The binder, an antibody Fv, covers a patch of helices and loops on a lysozyme inhibitor LprI-like N-terminal domain-containing protein from Pseudomonadota.

Target sequence: MRLINQRFPSLSPQDIRQHYNDCDSGVTPSMKICASYHWEKEDIRLNRLYARSMEKAKEMGFETLLVQAQRAWLTYRDAVCLYEGQIGTGGGAYEGLYMLSCMETLTKERADHLAADLRE

Starting design: VH: QVQLQQSGPRLVRPSQTLSLTCAISGDSVNNGYAVWSWIRQSPSRGLEWLGRTFFFKKWINKYAVSVESRITVNPDTSRNQFTLQLNSVTPEDTALYYCARTDGDSDIDDGFDYWGQGTLVTVSS VL: QSALTQPASVSGSPGQSITISCTGTSSDIGFFDYVHWYQQHPDKAPKVLLYEVSKRPSGVSSRFSGSKSGNTASLTISGLQAEDQADYHCQSLDRNLALVFGGGTKLTVL

Backbone model:
């Protein structure tokens, strides 16, 4: 969980782990930790599936198409989630929570898509 | 405009239950961006957060450790209000009680942006 | 007793600057960047002045500023005015997710 530890540098990894599931605390600091944790779980899963997809694409000679698809998806995810963070709160206190929730959802969907492509 | 209107008895005998109500207008108690708290104030302890209730997939309550064995905070969506019940009160529970809102749609991150008018509750025989 | 320590009173003259301290521990102020300040005039409910250490809500004067170093947060009021005479409260969040307040500071404008 390297990215979440960089996001909360004043906290030890042990202290951050204590709040991984404090998604319902009613206070922003622990809910941001929870949201960051769940997004990074999907990011790790996506990166693992992308590595396997790249092996298959190289074997078939289509690795450039996969790189192009993944770069386009990254651009889309970041733009949509920035937008959803803004319109969900108008820039208020929960902006970062809505952005991270969007990041988790879209990253999970992309990982699921790559997993489906790899079956059989 | 959001308004929080408090009601409840101002005198409670020791060992009884303190009960207060906070009626909400201009917002809904089940607003998914809002957190509803009870806070009290005394000269000896200053402001003291007691607990909160909010809706996130389900109703959730969190209480201060100092009172968690005696406190209940309940929402009431049909009356658009939330309540405080504090059991087994002693004179140490004499304070000015406030209800207050935190709203994730506001620019005030986890700050209490609207407060009730306050209810001074005296615990004595 | 308050989880956070504030001076009981401070005073200043109009036009001067004053600073109110709020000291906690590594389990609250030193744990999160979660410090809020409230202004409370007599017989009124508190009103948010600053949140997340130094951020100002809309409508709060830039004369109010905040900072934090280690386990101590500070509220600074510059260009002191008569209407600044009030009680000031700091608030933080402890590592167990309880909200904690300071004991309050009475500001007198001379």
């Amino acid at each position: 969980m390297r990215l979440i530890n960089q996001r909360f540098p004043s906290l030890s990894p042990q202290d951050i782990r204590q709040h991984y599931n404090d998604c319902d605390s009613g206070v922003t600091p622990s809910m941001k930790i929870c949201a960051s944790y769940h997004w990074e779980k999907e990011d790790i899963r996506l990166n693992r599936l992308y590595a396997r997809s790249m092996e298959k694409a190289k074997e078939m000679g289509f690795e450039t198409l996969l790189v192009q698809a993944q770069r386009a998806w990254l651009t889309y995810r970041d733009a949509v989630c920035l937008y959803e963070g803004q319109i969900g709160t108008g820039g208020g206190a929960y902006e970062g929570l809505y952005m991270l929730s969007c990041m988790e959802t879209l990253t999970k969907e992309r990982a699921d898509h790559l997993a489906a492509d790899l079956r059989e | 405009q959001v308004q929080l209107q408090q009601s409840g008895p101002r005198l409670v005998r020791p060992s009884q239950t303190l009960s207060l109500t906070c009626a909400i207008s201009g917002d809904s108690v089940n607003n998914g961006y809002a957190v509803w708290s009870w806070i009290r104030q005394s000269p000896s302890r200053g402001l003291e957060w007691l607990g909160r209730t909010f809706f996130f997939k389900k109703w959730i309550n969190k209480y201060a450790v100092s009172v968690e064995s005696r406190i209940t905070v309940n929402p009431d969506t049909s009356r658009n209000q939330f309540t405080l019940q504090l059991n087994s009160v002693t004179p140490e529970d004499t304070a000015l009680y406030y209800c207050a809102r935190t709203d994730g749609d506001s620019d005030i991150d986890d700050g209490f942006d609207y407060w009730g008018q306050g209810t001074l509750v005296t615990v004595s025989s | 007793q308050s989880a956070l320590t504030q001076p009981a009173s401070v005073s200043g003259s109009p036009g001067q600057s004053i600073t109110i301290s709020c000291t906690g521990t590594s389990s609250d102020i030193g744990f999160f960047d979660y410090v809020h300040w409230y202004q409370q005039h007599p017989d009124k409910a508190p009103k948010v002045l600053l949140y997340e250490v130094s951020k100002r809500p809309s409508g709060v004067s830039s004369r109010f500023s905040g900072s934090k170093s280690g386990n101590t947060a500070s509220l600074t009021i510059s260009g002191l005015q008569a209407e600044d005479q009030a009680d000031y409260h700091c608030q933080s969040l402890d590592r167990n997710l309880a909200l904690v307040f300071g004991g309050g500071t009475k500001l007198t404008v001379l």

On the target, a loop spanning Asp22 to Val27 links a helix bearing Asp15 and His19 to another bearing Thr28 and Pro29. Gly88 to Tyr98 forms a neighbouring stretch. Numbering runs sequentially along each chain, without an antibody scheme.

All structures and binding effects here are computed predictions, not laboratory measurements. Each round makes one or two swaps in the baseline, the best design so far.

## Round 1: heavy-chain 105, light-chain 97

What happens when heavy-chain Asp105Asn in CDR-H3 accompanies light-chain Leu97Tyr in CDR-L3?

The pair is predicted to bind worse and is dropped. Asp105 only grazes the target, whereas Leu97 nestles against target His19, Asp22, Val27 and Ser30. Tyrosine may be too bulky there, but the variant has no reliable pose and the swaps cannot be judged separately.

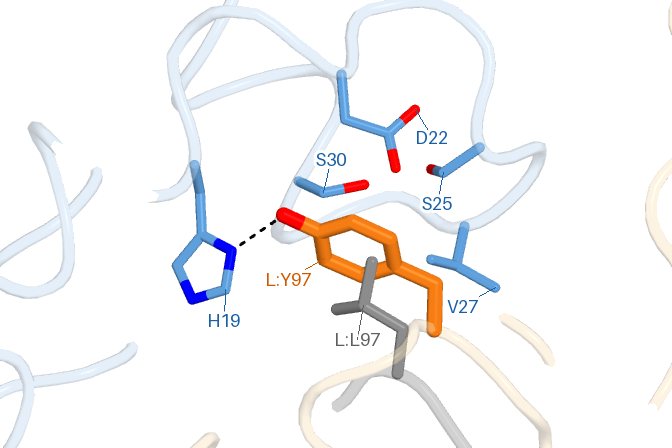
Light-chain Leu97Tyr, old side chain gray and new orange, with target His19, Asp22, Val27 and Ser30 in blue. Only one of the repeated predictions is pictured each time, with dashes for its possible hydrogen bonds; the text follows the consensus of the predictions, so the two can differ.

## Round 2: heavy-chain 33

How does heavy-chain Tyr33Gln in CDR-H1 fare?

It is inferior by the score, so tyrosine stays. Tyr33 lies against target Tyr94 and Tyr98, hydrogen-bonding to Tyr98 and the Gly88 backbone. Glutamine can form hydrogen bonds but probably cannot replace the ring's packing, although its placement is uncertain.

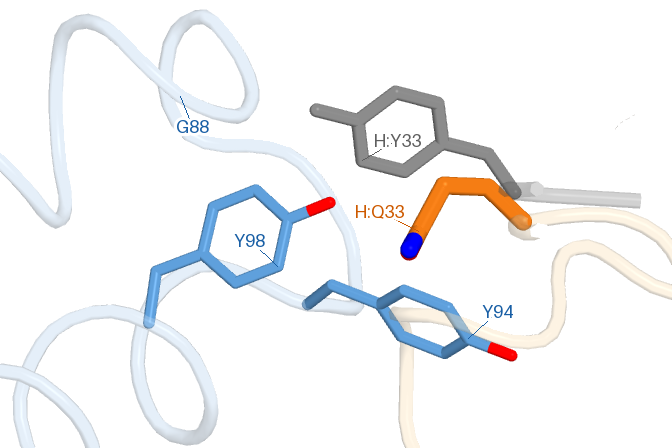
Heavy-chain Tyr33Gln, overlaid on the baseline pose, with target Gly88, Tyr94 and Tyr98.

## Round 3: heavy-chain 33 again

What about a larger ring, heavy-chain Tyr33Trp?

This too is predicted to bind worse and is set aside, with no dependable pose. Tryptophan is aromatic but lacks the hydroxyl, so the two results suggest that this site suits tyrosine's particular size and polar tip.

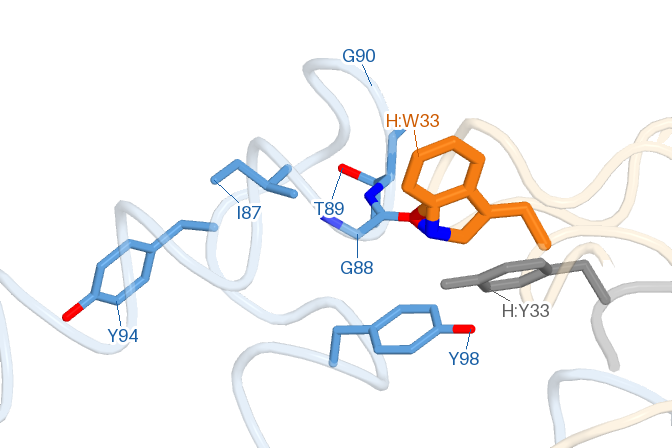
Heavy-chain Tyr33Trp with target Gly88, Thr89, Tyr94 and Tyr98.

## Round 4: heavy-chain 109, light-chain 97

What comes of heavy-chain Asp109Gly in CDR-H3 with light-chain Leu97Ile?

By the score the pair is inferior, and the baseline stands. Asp109 hydrogen-bonds to target Thr28 and touches Ala93. Glycine removes that side chain, while isoleucine branches closer to the backbone than leucine and may fit differently beside target Val27. The variant cannot be placed confidently, and either swap could be responsible.

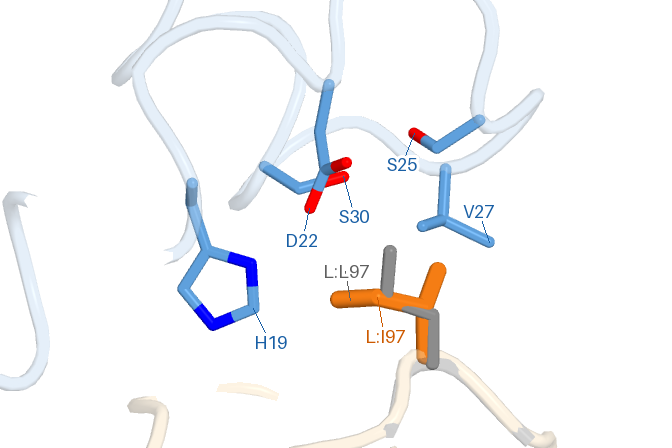
Light-chain Leu97Ile with target His19, Asp22, Val27 and Ser30.

## Round 5: heavy-chain 54

What does heavy-chain Phe54Gly in CDR-H2 do?

The variant is predicted to bind worse, so phenylalanine remains. Its flat ring covers target Asp24, Ser25 and Gly26. Glycine presumably leaves that loop uncovered, though no trustworthy pose emerges.

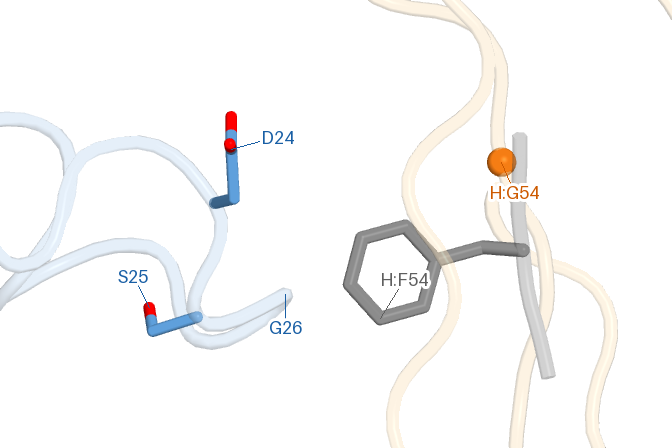
Heavy-chain Phe54Gly with target Asp24, Ser25 and Gly26.

## Round 6: heavy-chain 105, light-chain 95

How do heavy-chain Asp105Ser and, in CDR-L3, light-chain Arg95Asn fare together?

They are superior by the score, and both enter the baseline. Ser105 rests on target Thr89, which aspartate only brushed. Asn95 gives up arginine's salt bridge to target Asp15 and a backbone hydrogen bond to His19, scarcely reaching Gln18 and His19. Elsewhere, heavy-chain Asp109 gains a salt bridge to target Lys32, and heavy-chain Tyr33 loses its bond to target Tyr98. A small neutral residue may sit more easily beside Thr89, but neither swap can claim the credit alone.

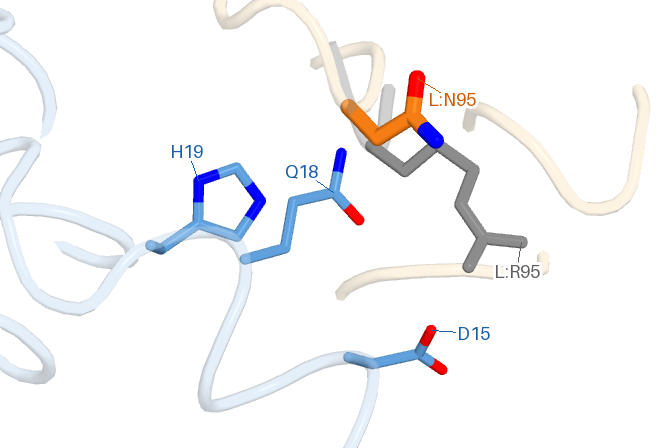
Light-chain Arg95Asn with target Asp15, Gln18 and His19.

## Round 7: light-chain 31

What is the effect of light-chain Phe31Tyr in CDR-L1?

The design is predicted to bind better, and the swap carries forward. The ring still meets target Asp15 and His19, and now also touches Leu11 and hydrogen-bonds to His19. The hydroxyl plausibly gives histidine a partner without sacrificing packing.

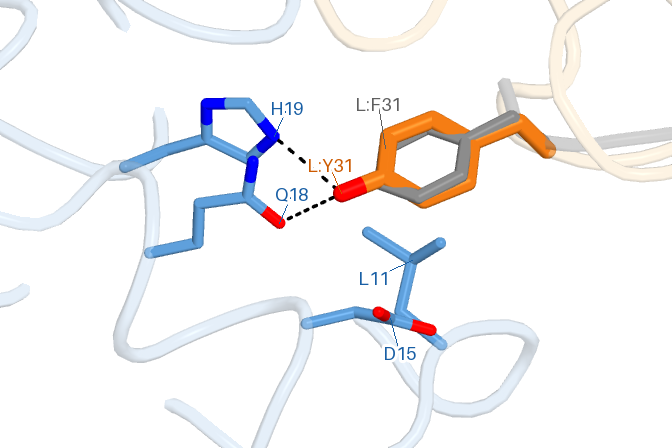
Light-chain Phe31Tyr with target Leu11, Asp15 and His19.

## Round 8: heavy-chain 52

Where does heavy-chain Arg52Phe in CDR-H2 lead?

It is far inferior by the score and is discarded. Arginine hydrogen-bonds to the backbone of target Ser25, whereas phenylalanine merely leans on Gly26. The bridge from heavy-chain Asp109 to target Lys32 also disappears. This loop's backbone seems to want a hydrogen-bond donor, which a phenyl ring lacks.

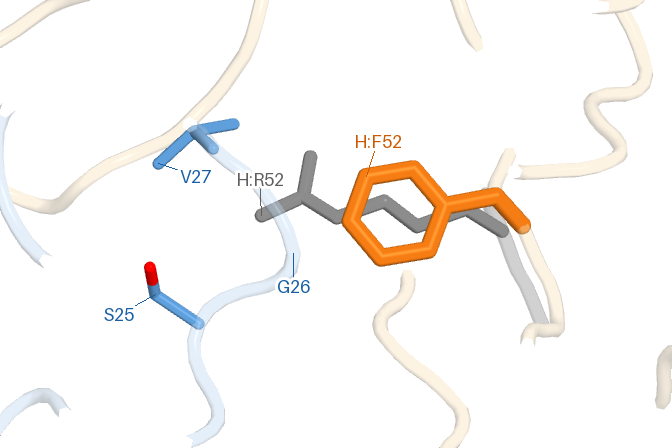
Heavy-chain Arg52Phe with target Ser25, Gly26 and Val27.

## Round 9: heavy-chain 104, light-chain 93

What follows from heavy-chain Gly104Ile in CDR-H3 plus light-chain Leu93Trp in CDR-L3?

The combination is predicted to bind worse and is not kept. Gly104's backbone hydrogen bonds to target Ala93 and Tyr94 give way to an isoleucine contact with Met31. Leu93 touches target Val27 and Pro29, but tryptophan retains only Val27. The binder shifts, perhaps to accommodate the added bulk, and heavy-chain Tyr33 loses hold of target Gly88 and Thr89.

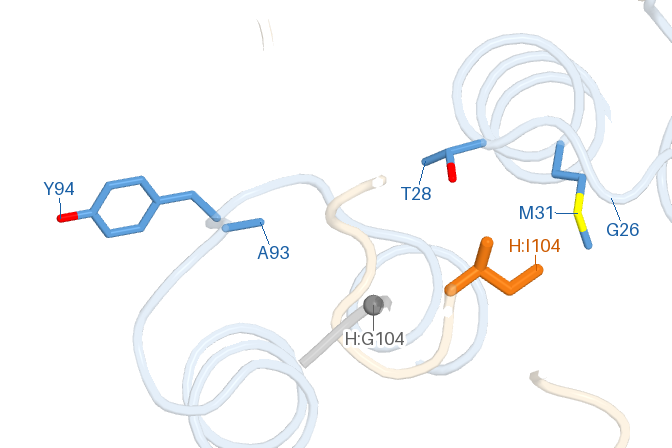
Heavy-chain Gly104Ile with target Met31, Ala93 and Tyr94.

## Round 10: heavy-chain 109

How does heavy-chain Asp109Leu compare?

It is inferior by the score, leaving the baseline unchanged. Leucine preserves contact with target Thr28 and Ala93 but loses the hydrogen bond to Thr28 and the salt bridge to Lys32. A greasy side chain may be unwelcome beside these polar groups.

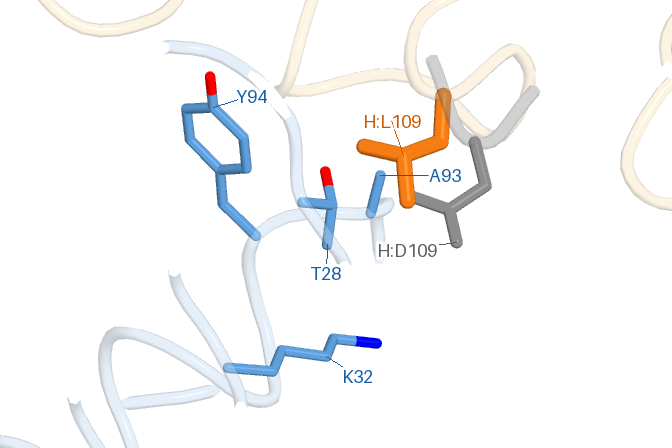
Heavy-chain Asp109Leu with target Thr28, Lys32 and Ala93.

## Round 11: heavy-chain 104

What does heavy-chain Gly104Ile do alone?

It is about level by the score, and glycine is retained. The pose shifts again, losing the backbone bonds to target Ala93 and Tyr94 and heavy-chain Tyr33's grip on target Gly88 and Thr89. New contacts may compensate: Ile104 meets target Thr28 and Met31, heavy-chain Phe54 reaches Met31, and heavy-chain Asp107 engages target Lys32 and Gly96. This points to light-chain Leu93Trp as the liability in round 9, at least alongside Ile104.

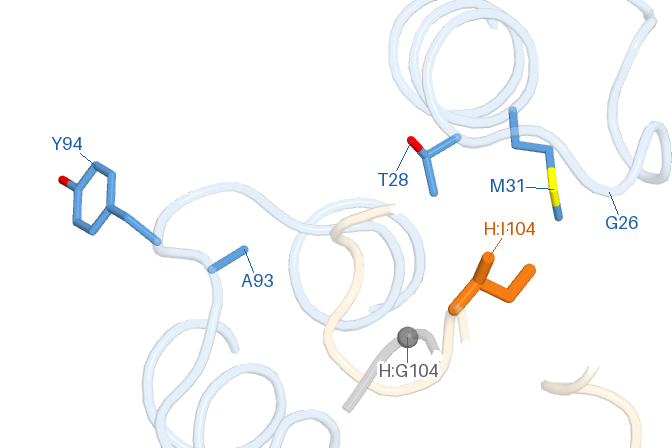
Heavy-chain Gly104Ile with target Thr28, Met31, Ala93 and Tyr94.

## Round 12: light-chain 97

What results from light-chain Leu97His?

The variant is predicted to bind worse, so leucine stays. Leucine fits against target Asp22, Val27 and Ser30. Histidine hydrogen-bonds to Asp22 and Ser30 and touches Ser25 and Val27, while heavy-chain Asp109 loses its bridge to target Lys32. The new bonds may not repay the cost of stripping water from a polar ring.

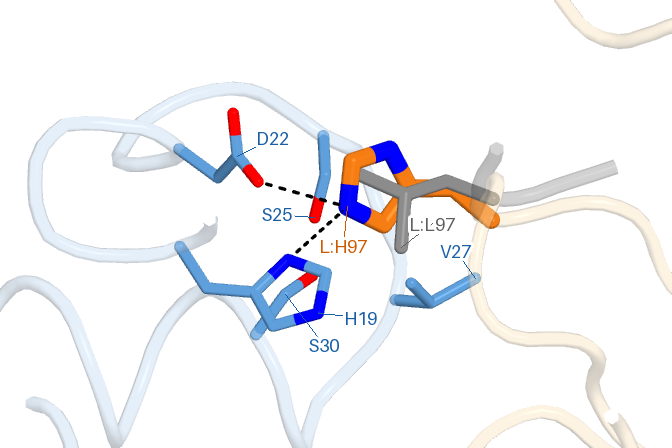
Light-chain Leu97His with target Asp22, Ser25, Val27 and Ser30.

## Round 13: heavy-chain 56

How does heavy-chain Phe56Arg in CDR-H2 turn out?

By the score it is superior, and it becomes the baseline. Arginine keeps phenylalanine's contact with target Asp24 and adds a hydrogen bond to Tyr94. Meanwhile, heavy-chain Tyr33 stops pressing on target Gly88, and the bridge to target Lys32 is lost. A positive charge near Asp24 is chemically reasonable, but one comparison cannot establish the cause.

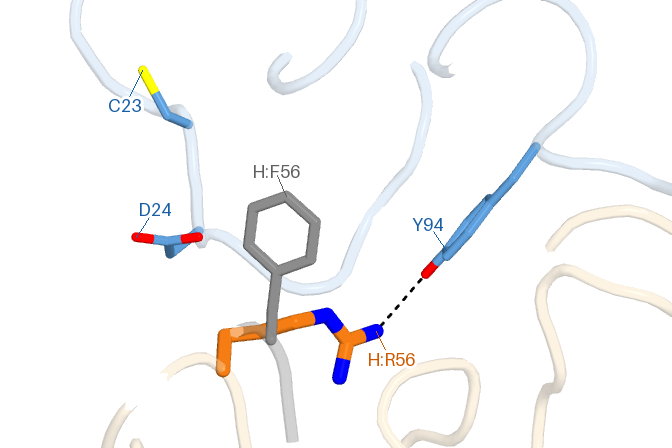
Heavy-chain Phe56Arg with target Cys23, Asp24 and Tyr94.

## Round 14: heavy-chain 56 again

What changes with heavy-chain Arg56Val?

It is predicted to bind about equally well, and arginine stays. Valine touches target Asp24 without bonding to Tyr94. The Gly88 packing and Lys32 bridge return, and light-chain Tyr34 replaces heavy-chain Asp109 as a hydrogen-bond partner of target Thr28. Arginine's charge and hydrogen bond therefore appear dispensable, perhaps because other contacts offset them.

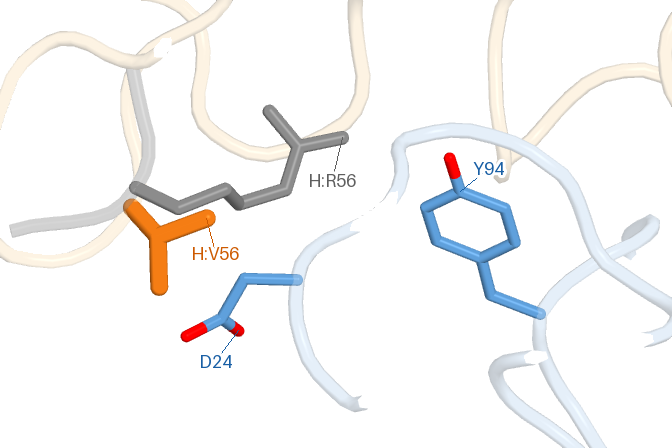
Heavy-chain Arg56Val with target Asp24 and Tyr94.

## Round 15: heavy-chain 106 and 109

What happens with heavy-chain Ser106Val and Asp109Gly, both in CDR-H3?

The pair is predicted to bind better and is adopted. Valine keeps serine's backbone hydrogen bond to target Ala93. Glycine surrenders aspartate's packing and hydrogen bond at target Thr28 and just skims Ala93. These contacts do not explain the gain, and neither swap is isolated. Asp109Gly also appears in the inferior pair of round 4, so its partner swap or background may matter.

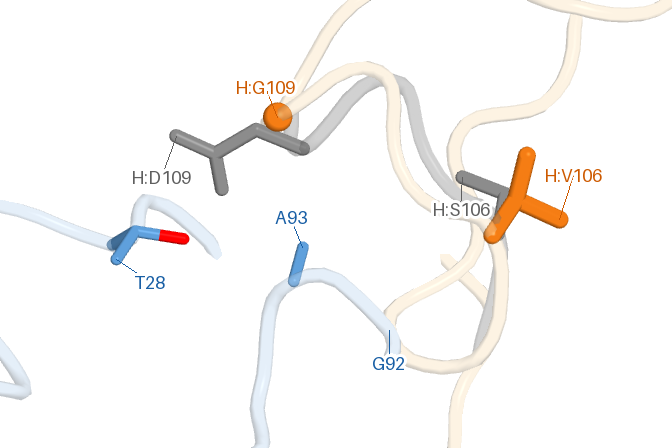
Heavy-chain Ser106Val and Asp109Gly with target Thr28, Gly92 and Ala93.

## What this target wants

The best design overall, far superior to the start by the score, carries heavy-chain Phe56Arg, Asp105Ser, Ser106Val and Asp109Gly with light-chain Phe31Tyr and Arg95Asn.

Final design: VH: QVQLQQSGPRLVRPSQTLSLTCAISGDSVNNGYAVWSWIRQSPSRGLEWLGRTFFRKKWINKYAVSVESRITVNPDTSRNQFTLQLNSVTPEDTALYYCARTDGSVDIGDGFDYWGQGTLVTVSS VL: QSALTQPASVSGSPGQSITISCTGTSSDIGYFDYVHWYQQHPDKAPKVLLYEVSKRPSGVSSRFSGSKSGNTASLTISGLQAEDQADYHCQSLDNNLALVFGGGTKLTVL

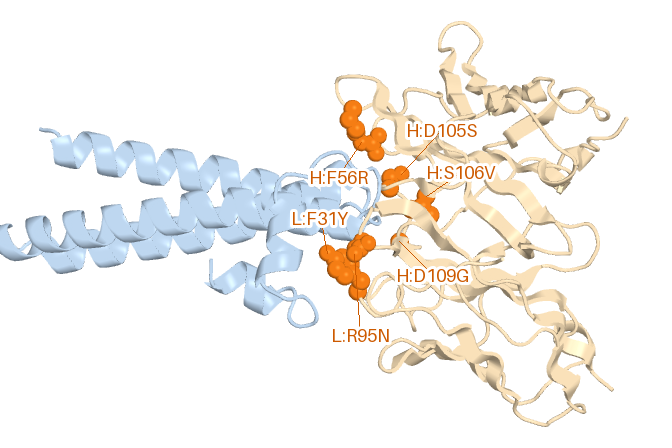
The final complex, target pale blue and binder pale orange, with side chains that differ from the start as orange spheres.

In the heavy chain, the predictions favor tyrosine at 33 for target Gly88 and Tyr98, arginine at 52 for the Ser25 backbone, and a ring at 54 over Asp24 to Gly26. Position 56 accepts arginine or valine. In the confidently modelled final interface, the backbones of heavy-chain Gly104 and Val106 pair with the target's Ala93 loop, while heavy-chain Asp110, never varied, holds target Thr28.

In the light chain, they favor tyrosine at 31 for target His19 and leucines at 93 and 97 around target Val27. Light-chain Asn95 with heavy-chain Ser105, and heavy-chain Val106 with Gly109, are supported only as pairs.

The predictions discourage replacing heavy-chain Tyr33, removing the donor at heavy-chain 52 or the ring at 54, putting leucine at heavy-chain 109, and introducing rings at light-chain 93 or 97.